The target was a MarR family DNA-binding transcriptional regulator from Allokutzneria.

Target sequence: MASGEKQVDPGFGLDMSEGGMRLAMCGRALSAATVMFHTAVADRMGLSVTDHKCLDLARRAEGPVTAGRIAELSGLSTGAVTGVIDRLERAKFVRRVRDPHDRRKVLVEVLPKDSDEYSWMFQGLRDACERAVREHGAEEIELIISYLTRMTETLHRETKRLQEHKNG

Starting minibinder sequence: SFDFSDYSFESLLRTGFIFFGAFGDYVLAANGFPVDFEELESLKIFLDKEDQEAFRALIEAIRRIAQ

Computed backbone of the complex, before any changes:
């Protein structure tokens, strides 16, 4: 080794390398592309991102769901969620129904317009993800899993370190 | 084998990609590169509430390293 001195680690314990920096920038690019895609989905449906978030939560529920549950899952206030549901109902993506077992409960039910649009817009993404996995060999997939697993372990370890330091 | 509904699969993918990007920002901040915190904060709307809390904690960690 040349007589140069090693640099001090830059905090989180991560070594600076070209490969590591390229992976970090790749993660940022993937996140940005994800946001752009979901924003485009909302735009295609004529919805704000906030409105589509609530629709997404209702879509993922197994059956009709209360406005309160949507507020719980979304992190939006109950008042904000009520406004979103009003807009979604006017746009014919949902309707309000009474719970047949408790008529005091008002539930939000997703309508067929939503599932038709969802299927069309996301089918391509699902197919592309499936193809990407199939196009790689088992060793390549295991390498990707190994990297993600190592990063998960690193974040867990560094989280514990920060929590212990804060208490000291 | 995993048995995800189509809707749950998409949500898992979105959440994972956003967190993967935030880890990238953490690495960049740790190596002295700038991070756009306004943009990073804007991503929370795409996450469920329980993931928003974890994401906020990660953003705070990135802020401390960036200082």
């Amino acid at each position: 080794m040349a007589s140069g001195e090693k640099q001090v680690d830059p905090g989180f314990g991560l070594d600076m390398s070209e490969g590591g920096m390229r992976l970090a920038m790749c993660g940022r690019a993937l996140s940005a592309a994800t946001v752009m895609f979901h924003t485009a989905v909302a735009d295609r449906m004529g919805l704000s991102v906030t409105d589509h978030k609530c629709l997404d939560l209702a879509r993922r529920a197994e059956g009709p769901v209360t406005a309160g549950r949507i507020a719980e899952l979304s992190g939006l206030s109950t008042g904000a969620v009520t406004g979103v549901i009003d807009r979604l109902e006017r746009a014919k993506f949902v309707r309000r129904v009474r719970d047949p077992h408790d008529r005091r409960k008002v539930l939000v039910e997703v309508l067929p317009k939503d599932s038709d649009e969802y299927s069309w817009m996301f089918q391509g993404l699902r197919d592309a993800c499936e193809r990407a996995v199939r196009e790689h060999g088992a060793e390549e997939i295991e390498l990707i899993i190994s990297y993600l697993t190592r990063m998960t372990e690193t974040l867990h370890r560094e989280t514990k370190r920060l929590q212990e330091h804060k208490n000291g | 084998s995993f048995d995800f509904s189509d809707y749950s699969f998409e949500s898992l993918l979105r959440t994972g990609f956003i967190f993967f990007g935030a880890f990238g920002d953490y690495v960049l901040a740790a190596n002295g590169f700038p991070v756009d915190f306004e943009e990073l904060e804007s991503l929370k709307i795409f996450l469920d509430k329980e993931d928003q809390e974890a994401f906020r904690a990660l953003i705070e960690a990135i802020r401390r390293i960036a200082q």

All structures and binding outcomes here were predicted by computation, not measured.

The first trial, R14L+Y26R+V27I, had a negative predicted binding outlook. In the binder's first helix, Arg14 had formed a salt bridge with target Asp56 and lain against Thr34 and His38. Binder Val27 had touched target Ala24, while Tyr26 had no steady partner. The variant could not be placed reliably. Loss of the charge pair was a plausible cause, though it was not tested alone.

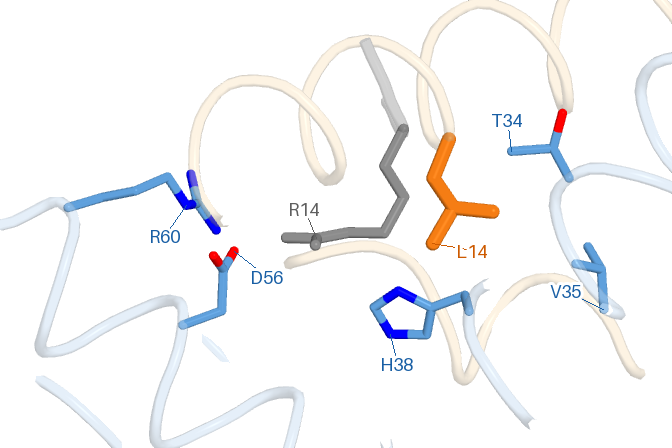
R14L beside target Thr34, His38, Asp56 and Arg60, with the old side chain gray, the new one orange and target residues blue. Throughout, dashed lines are the polar contacts of just the one model drawn; only those that persist from model to model count as bonds in the text.

With I18Q in place, the binder was predicted to hold the target less well. Ile18 had only grazed target Ser31 and Val35, yet glutamine left the binding mode uncertain. A polar amide may have been poorly suited to the surface beside that valine.

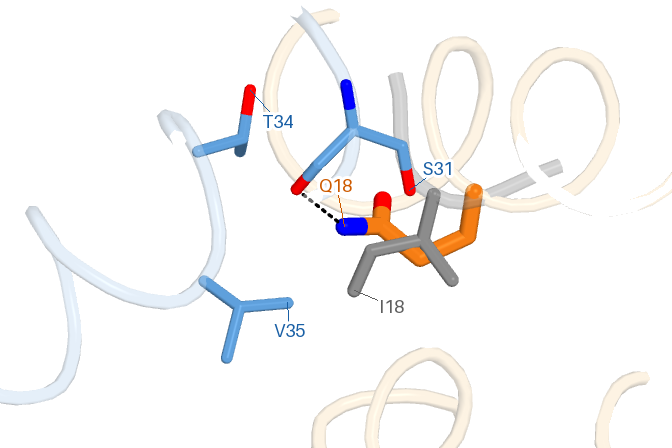
I18Q near target Ser31, Thr34 and Val35.

F17Q+F20I+G21L seemed to diminish modelled affinity greatly. Binder Phe17 had covered target Leu30 and Thr34, Phe20 had met target Gly27, Leu30 and Tyr147, and Gly21 had skimmed target Gly27, Arg28 and Ser31. No dependable complex emerged. Either removing aromatic surface or adding bulk at the glycine could have spoiled the fit.

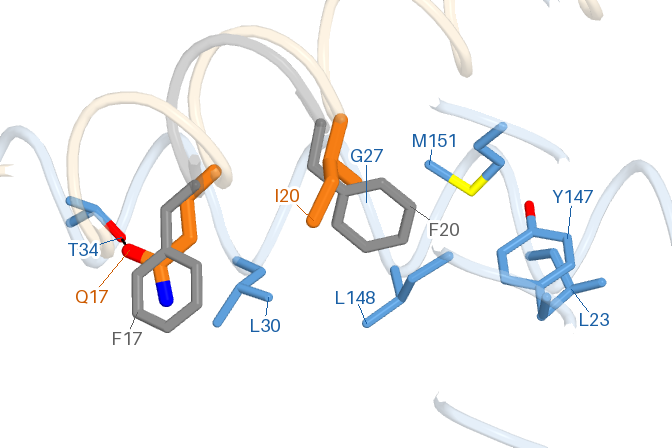
F17Q and F20I among target Gly27, Leu30, Thr34 and Tyr147.

S11T was a predicted setback. Threonine preserved the serine's hydrogen bond and packing with target Arg60, although binder Ile45 stopped packing against target Lys53. The local contacts did not explain the decline.

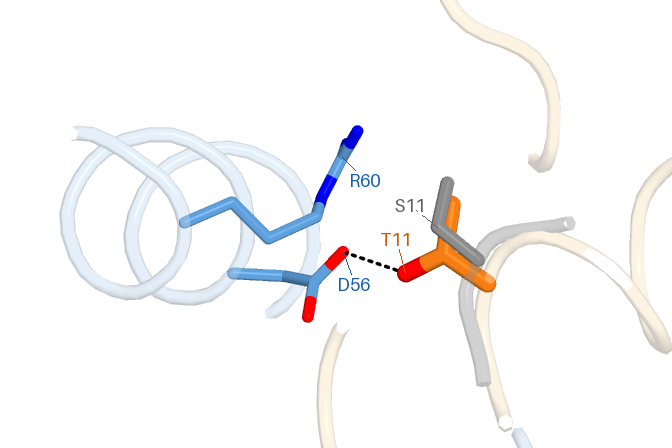
S11T with target Asp56 and Arg60.

Following Y26F+V27I+L28A, the modelled complex was less stable. Binder position 26 still lacked a steady partner, and Ile27 reached target Met16 as well as Ala24. Ala28, however, scarcely reached target Arg28, against which leucine had rested. Elsewhere the binder gained contact with target Phe122 and Val35, while its Asn31 left target Met21. Shortening the leucine may have outweighed the gains.

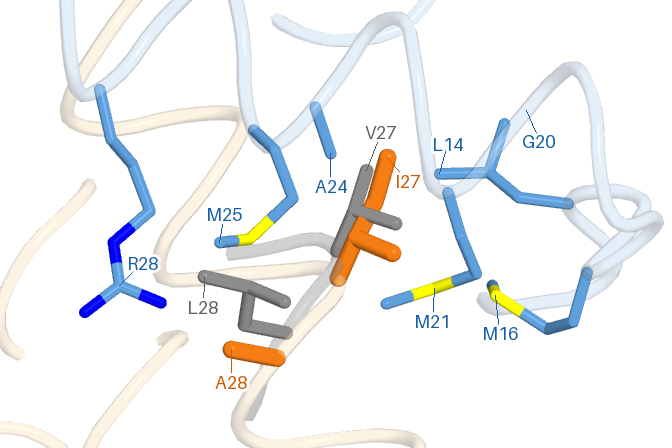
V27I and L28A facing target Met16, Met21, Ala24 and Arg28.

G21Y brought a steep decline in computed affinity from the incumbent, still the starting design. Glycine had allowed the first helix to pass close to target Gly27, Arg28 and Ser31. Tyrosine yielded no reliable placement, suggesting that there was no room for a ring.

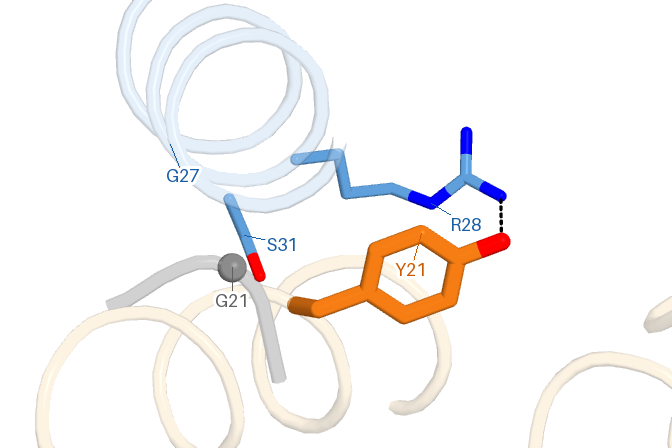
G21Y opposite target Gly27, Arg28 and Ser31.

For L47T, the predicted binding outlook was strongly negative. Leu47, in a binder loop, had made a backbone hydrogen bond to target Lys53, and the variant's position on the target was unresolved. Threonine has the same backbone groups, so the effect may have been indirect, with its β-branched, polar side chain altering the loop's shape.

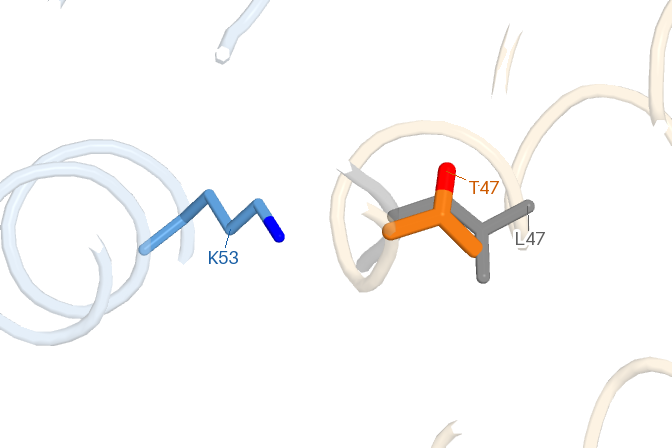
L47T next to target Lys53.

Carrying F20L+D25N+I45E, the binder was expected to bind about as well as the incumbent. Leu20 met target Leu148 and Met151 in place of Gly27, Leu30 and Tyr147. Asn25 stayed against target Arg28 without the salt bridge, and Glu45 kept target Val49 and the backbone hydrogen bond to Lys53 but no longer packed against that lysine. A backbone hydrogen bond formed between binder Gly21 and target Gly27, while binder Gln52 lost its bond to target Ser74. The even result could have concealed opposing effects, and the substitutions were not retained.

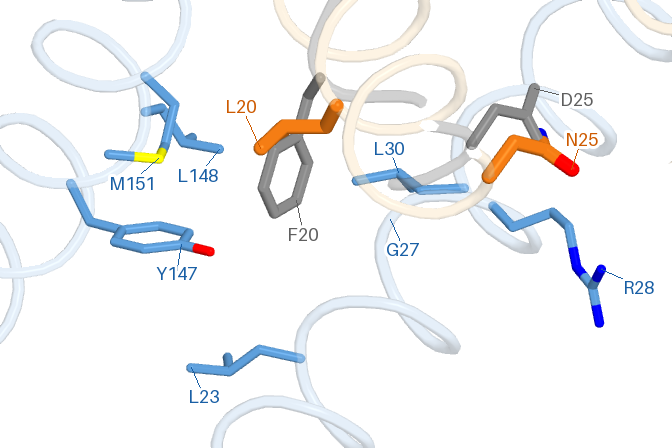
F20L and D25N with target Gly27, Arg28, Leu148 and Met151.

S11G appeared to lower predicted affinity. Glycine gave up the hydrogen bond and packing with target Arg60, and binder Ile45 again lost its packing against target Lys53. Since threonine had also fared worse, this site seemed to prefer a hydroxyl on a small, unbranched side chain.

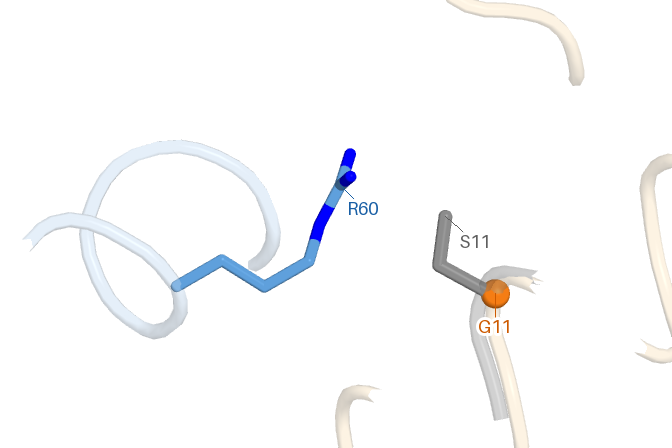
S11G alongside target Arg60.

F46M+D48V+I65V was a major setback for computed binding. Phe46, in the binder's second helix, had nestled against target Val35, His38 and Val49, and Asp48 had paired with target Arg60. Binder Ile65 had made no consistent contact. No trustworthy arrangement was found, and the lost ring and lost negative charge were both reasonable suspects.

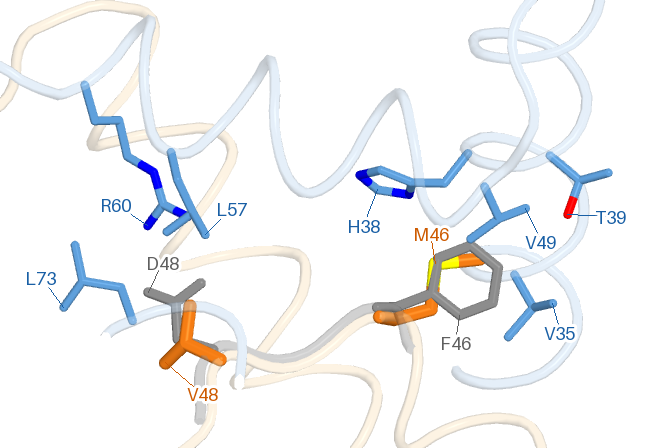
F46M and D48V amid target Val35, His38, Val49 and Arg60.

After Y7D+F17I+K49N, the complex was predicted to be far less stable. Binder Tyr7 had leaned on target Arg59, and Phe17 on target Leu30 and Thr34. Lys49, in the third helix, had touched target Gly75 and shared a backbone hydrogen bond with Leu73. The new contacts were indeterminate, so no single substitution could be blamed.

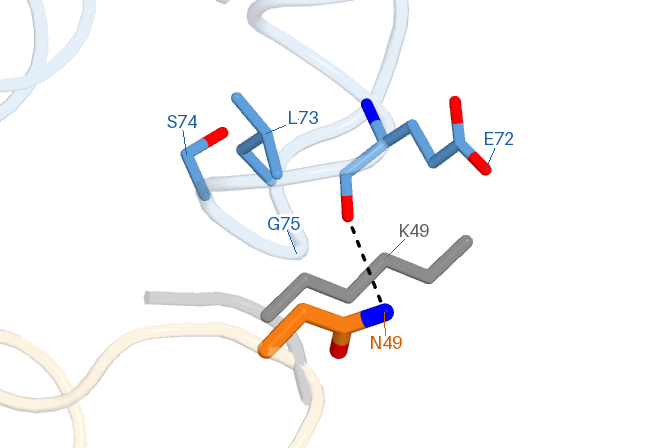
K49N by target Glu72, Leu73, Ser74 and Gly75.

Y7F+S11T+G21A fell far below the incumbent in modelled affinity. The original residues had lain against target Arg59, against Arg60 and near Gly27, respectively, and the variant had no convincing bound geometry. S11T had been unfavorable alone. The larger loss here might have reflected crowding by even a methyl group at binder position 21, although removal of the tyrosine hydroxyl could also have contributed.

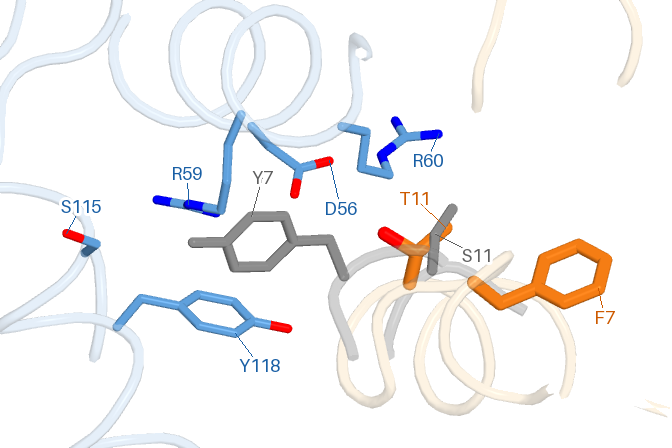
Y7F and S11T, laid onto the earlier design's pose, near target Asp56, Arg59, Arg60 and Tyr118.

I18P had a sharply negative predicted outlook. The light contact with target Ser31 and Val35 gave way to an uncertain binding mode. Proline lacks the backbone amide hydrogen that a helix needs and probably distorted the binder's first helix, which would explain why it fared worse than glutamine.

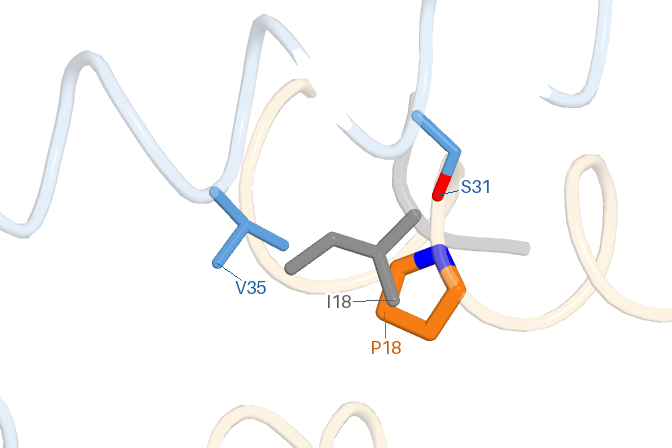
I18P adjacent to target Ser31 and Val35.

With I45E alone, the binder was predicted to bind far better, and this design became the incumbent. Glutamate retained the backbone hydrogen bond to target Lys53 but shed isoleucine's packing against Val49 and Lys53. Meanwhile binder Glu10 gained contact with target Phe37, and binder Ile18 with target Val35. A negative charge plausibly suited the nearby lysine, although no salt bridge appeared and the contacts did not fully explain so large a gain. In the earlier combination, F20L, D25N or both had apparently masked the benefit.

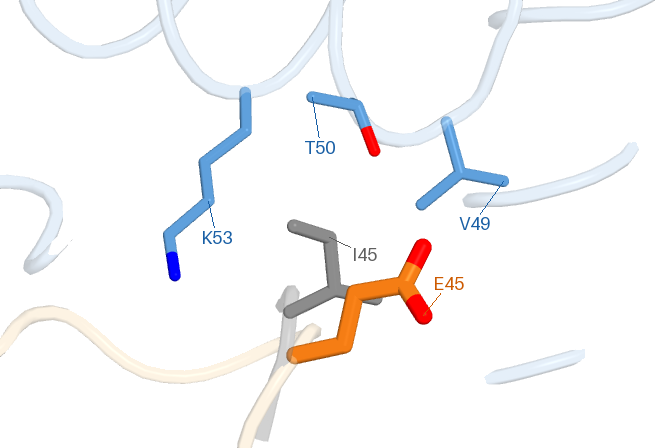
I45E with target Val49, Thr50 and Lys53.

K49R, made on the Glu45 design, seemed to reduce computed affinity severely. Arginine kept the lysine's contacts with target Leu73 and Gly75 and added a hydrogen bond to the backbone of Glu72. Near the binder's amino terminus, Phe4 lost its backbone hydrogen bond to target Arg126, Asp6 moved its packing from target Phe122 and Gln123 to Arg126, and Tyr7 met target Tyr118. This rearrangement may have mattered, as the local contacts offered no reason for the loss.

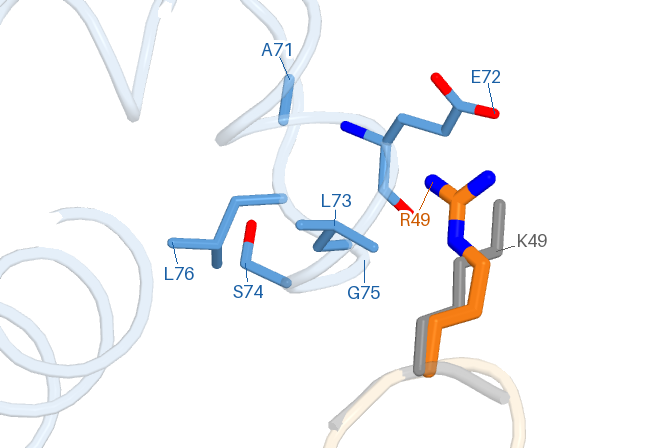
K49R against target Glu72, Leu73, Ser74 and Gly75.

D3R+F4L+F20L was a predicted improvement and was carried forward. Where binder Asp3 had lacked a steady partner, Arg3 formed a salt bridge with target Glu130 and rested against Arg126 despite their like charges. Leu4 maintained the backbone hydrogen bond to target Arg126. Leu20 kept target Gly27 and Leu148 but relinquished Leu30, Tyr147 and Met151, all touched by the incumbent's phenylalanine. The new salt bridge was an attractive explanation, but no variant isolated it.

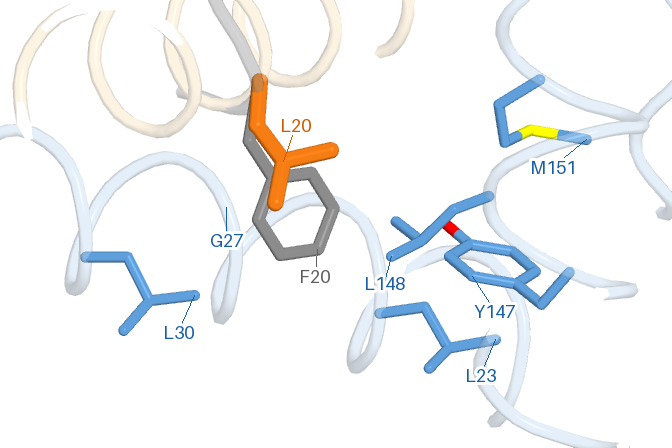
F20L surrounded by target Gly27, Leu30, Tyr147, Leu148 and Met151.

The best design overall carried D3R+F4L+F20L+I45E and was predicted to bind far better than the start, with a confidently modelled interface.

Final sequence: SFRLSDYSFESLLRTGFIFLGAFGDYVLAANGFPVDFEELESLKEFLDKEDQEAFRALIEAIRRIAQ

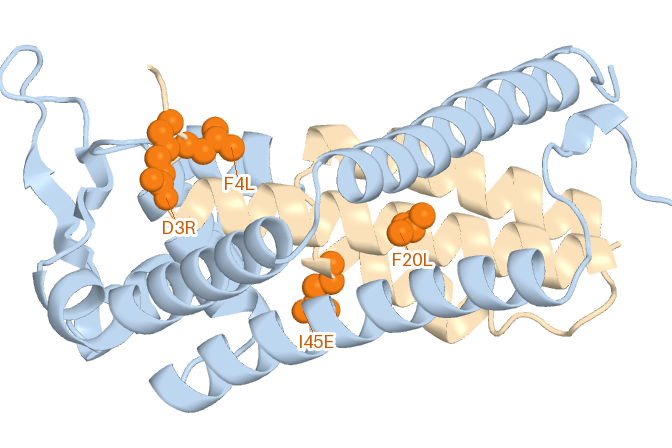
The whole final complex, with the target pale blue, the binder pale orange and side chains that differ from the start as orange spheres.

The predictions favored a binder whose first helix presented a largely nonpolar face: Phe17 against target Leu30 and Thr34, Ile18 against target Val35, Phe23 against target Leu14, Met151 and Leu155, and Leu28 along target Arg28. Binder position 20 accommodated leucine or phenylalanine, while position 21 did best as glycine. From the second helix, Phe46 added a ring against target Val35, His38 and Val49.

Around this core, the favored side chains complemented the target's charges. Binder Arg3 and Arg14 paired with target Glu130 and Asp56, and binder Asp6, Asp25 and Asp48 with target Arg126, Arg28 and Arg60, respectively. Serine was preferred at binder position 11, and glutamate at 45, near target Lys53, gave the clearest individual gain. Single substitutions in the binder argued against a bulky residue at 21, glutamine or proline at 18, glycine or threonine at 11, threonine at 47 and arginine at 49. The case for preserving its Arg14, Phe17, Leu28, Phe46 and Asp48 was less certain, because they were changed only in combination.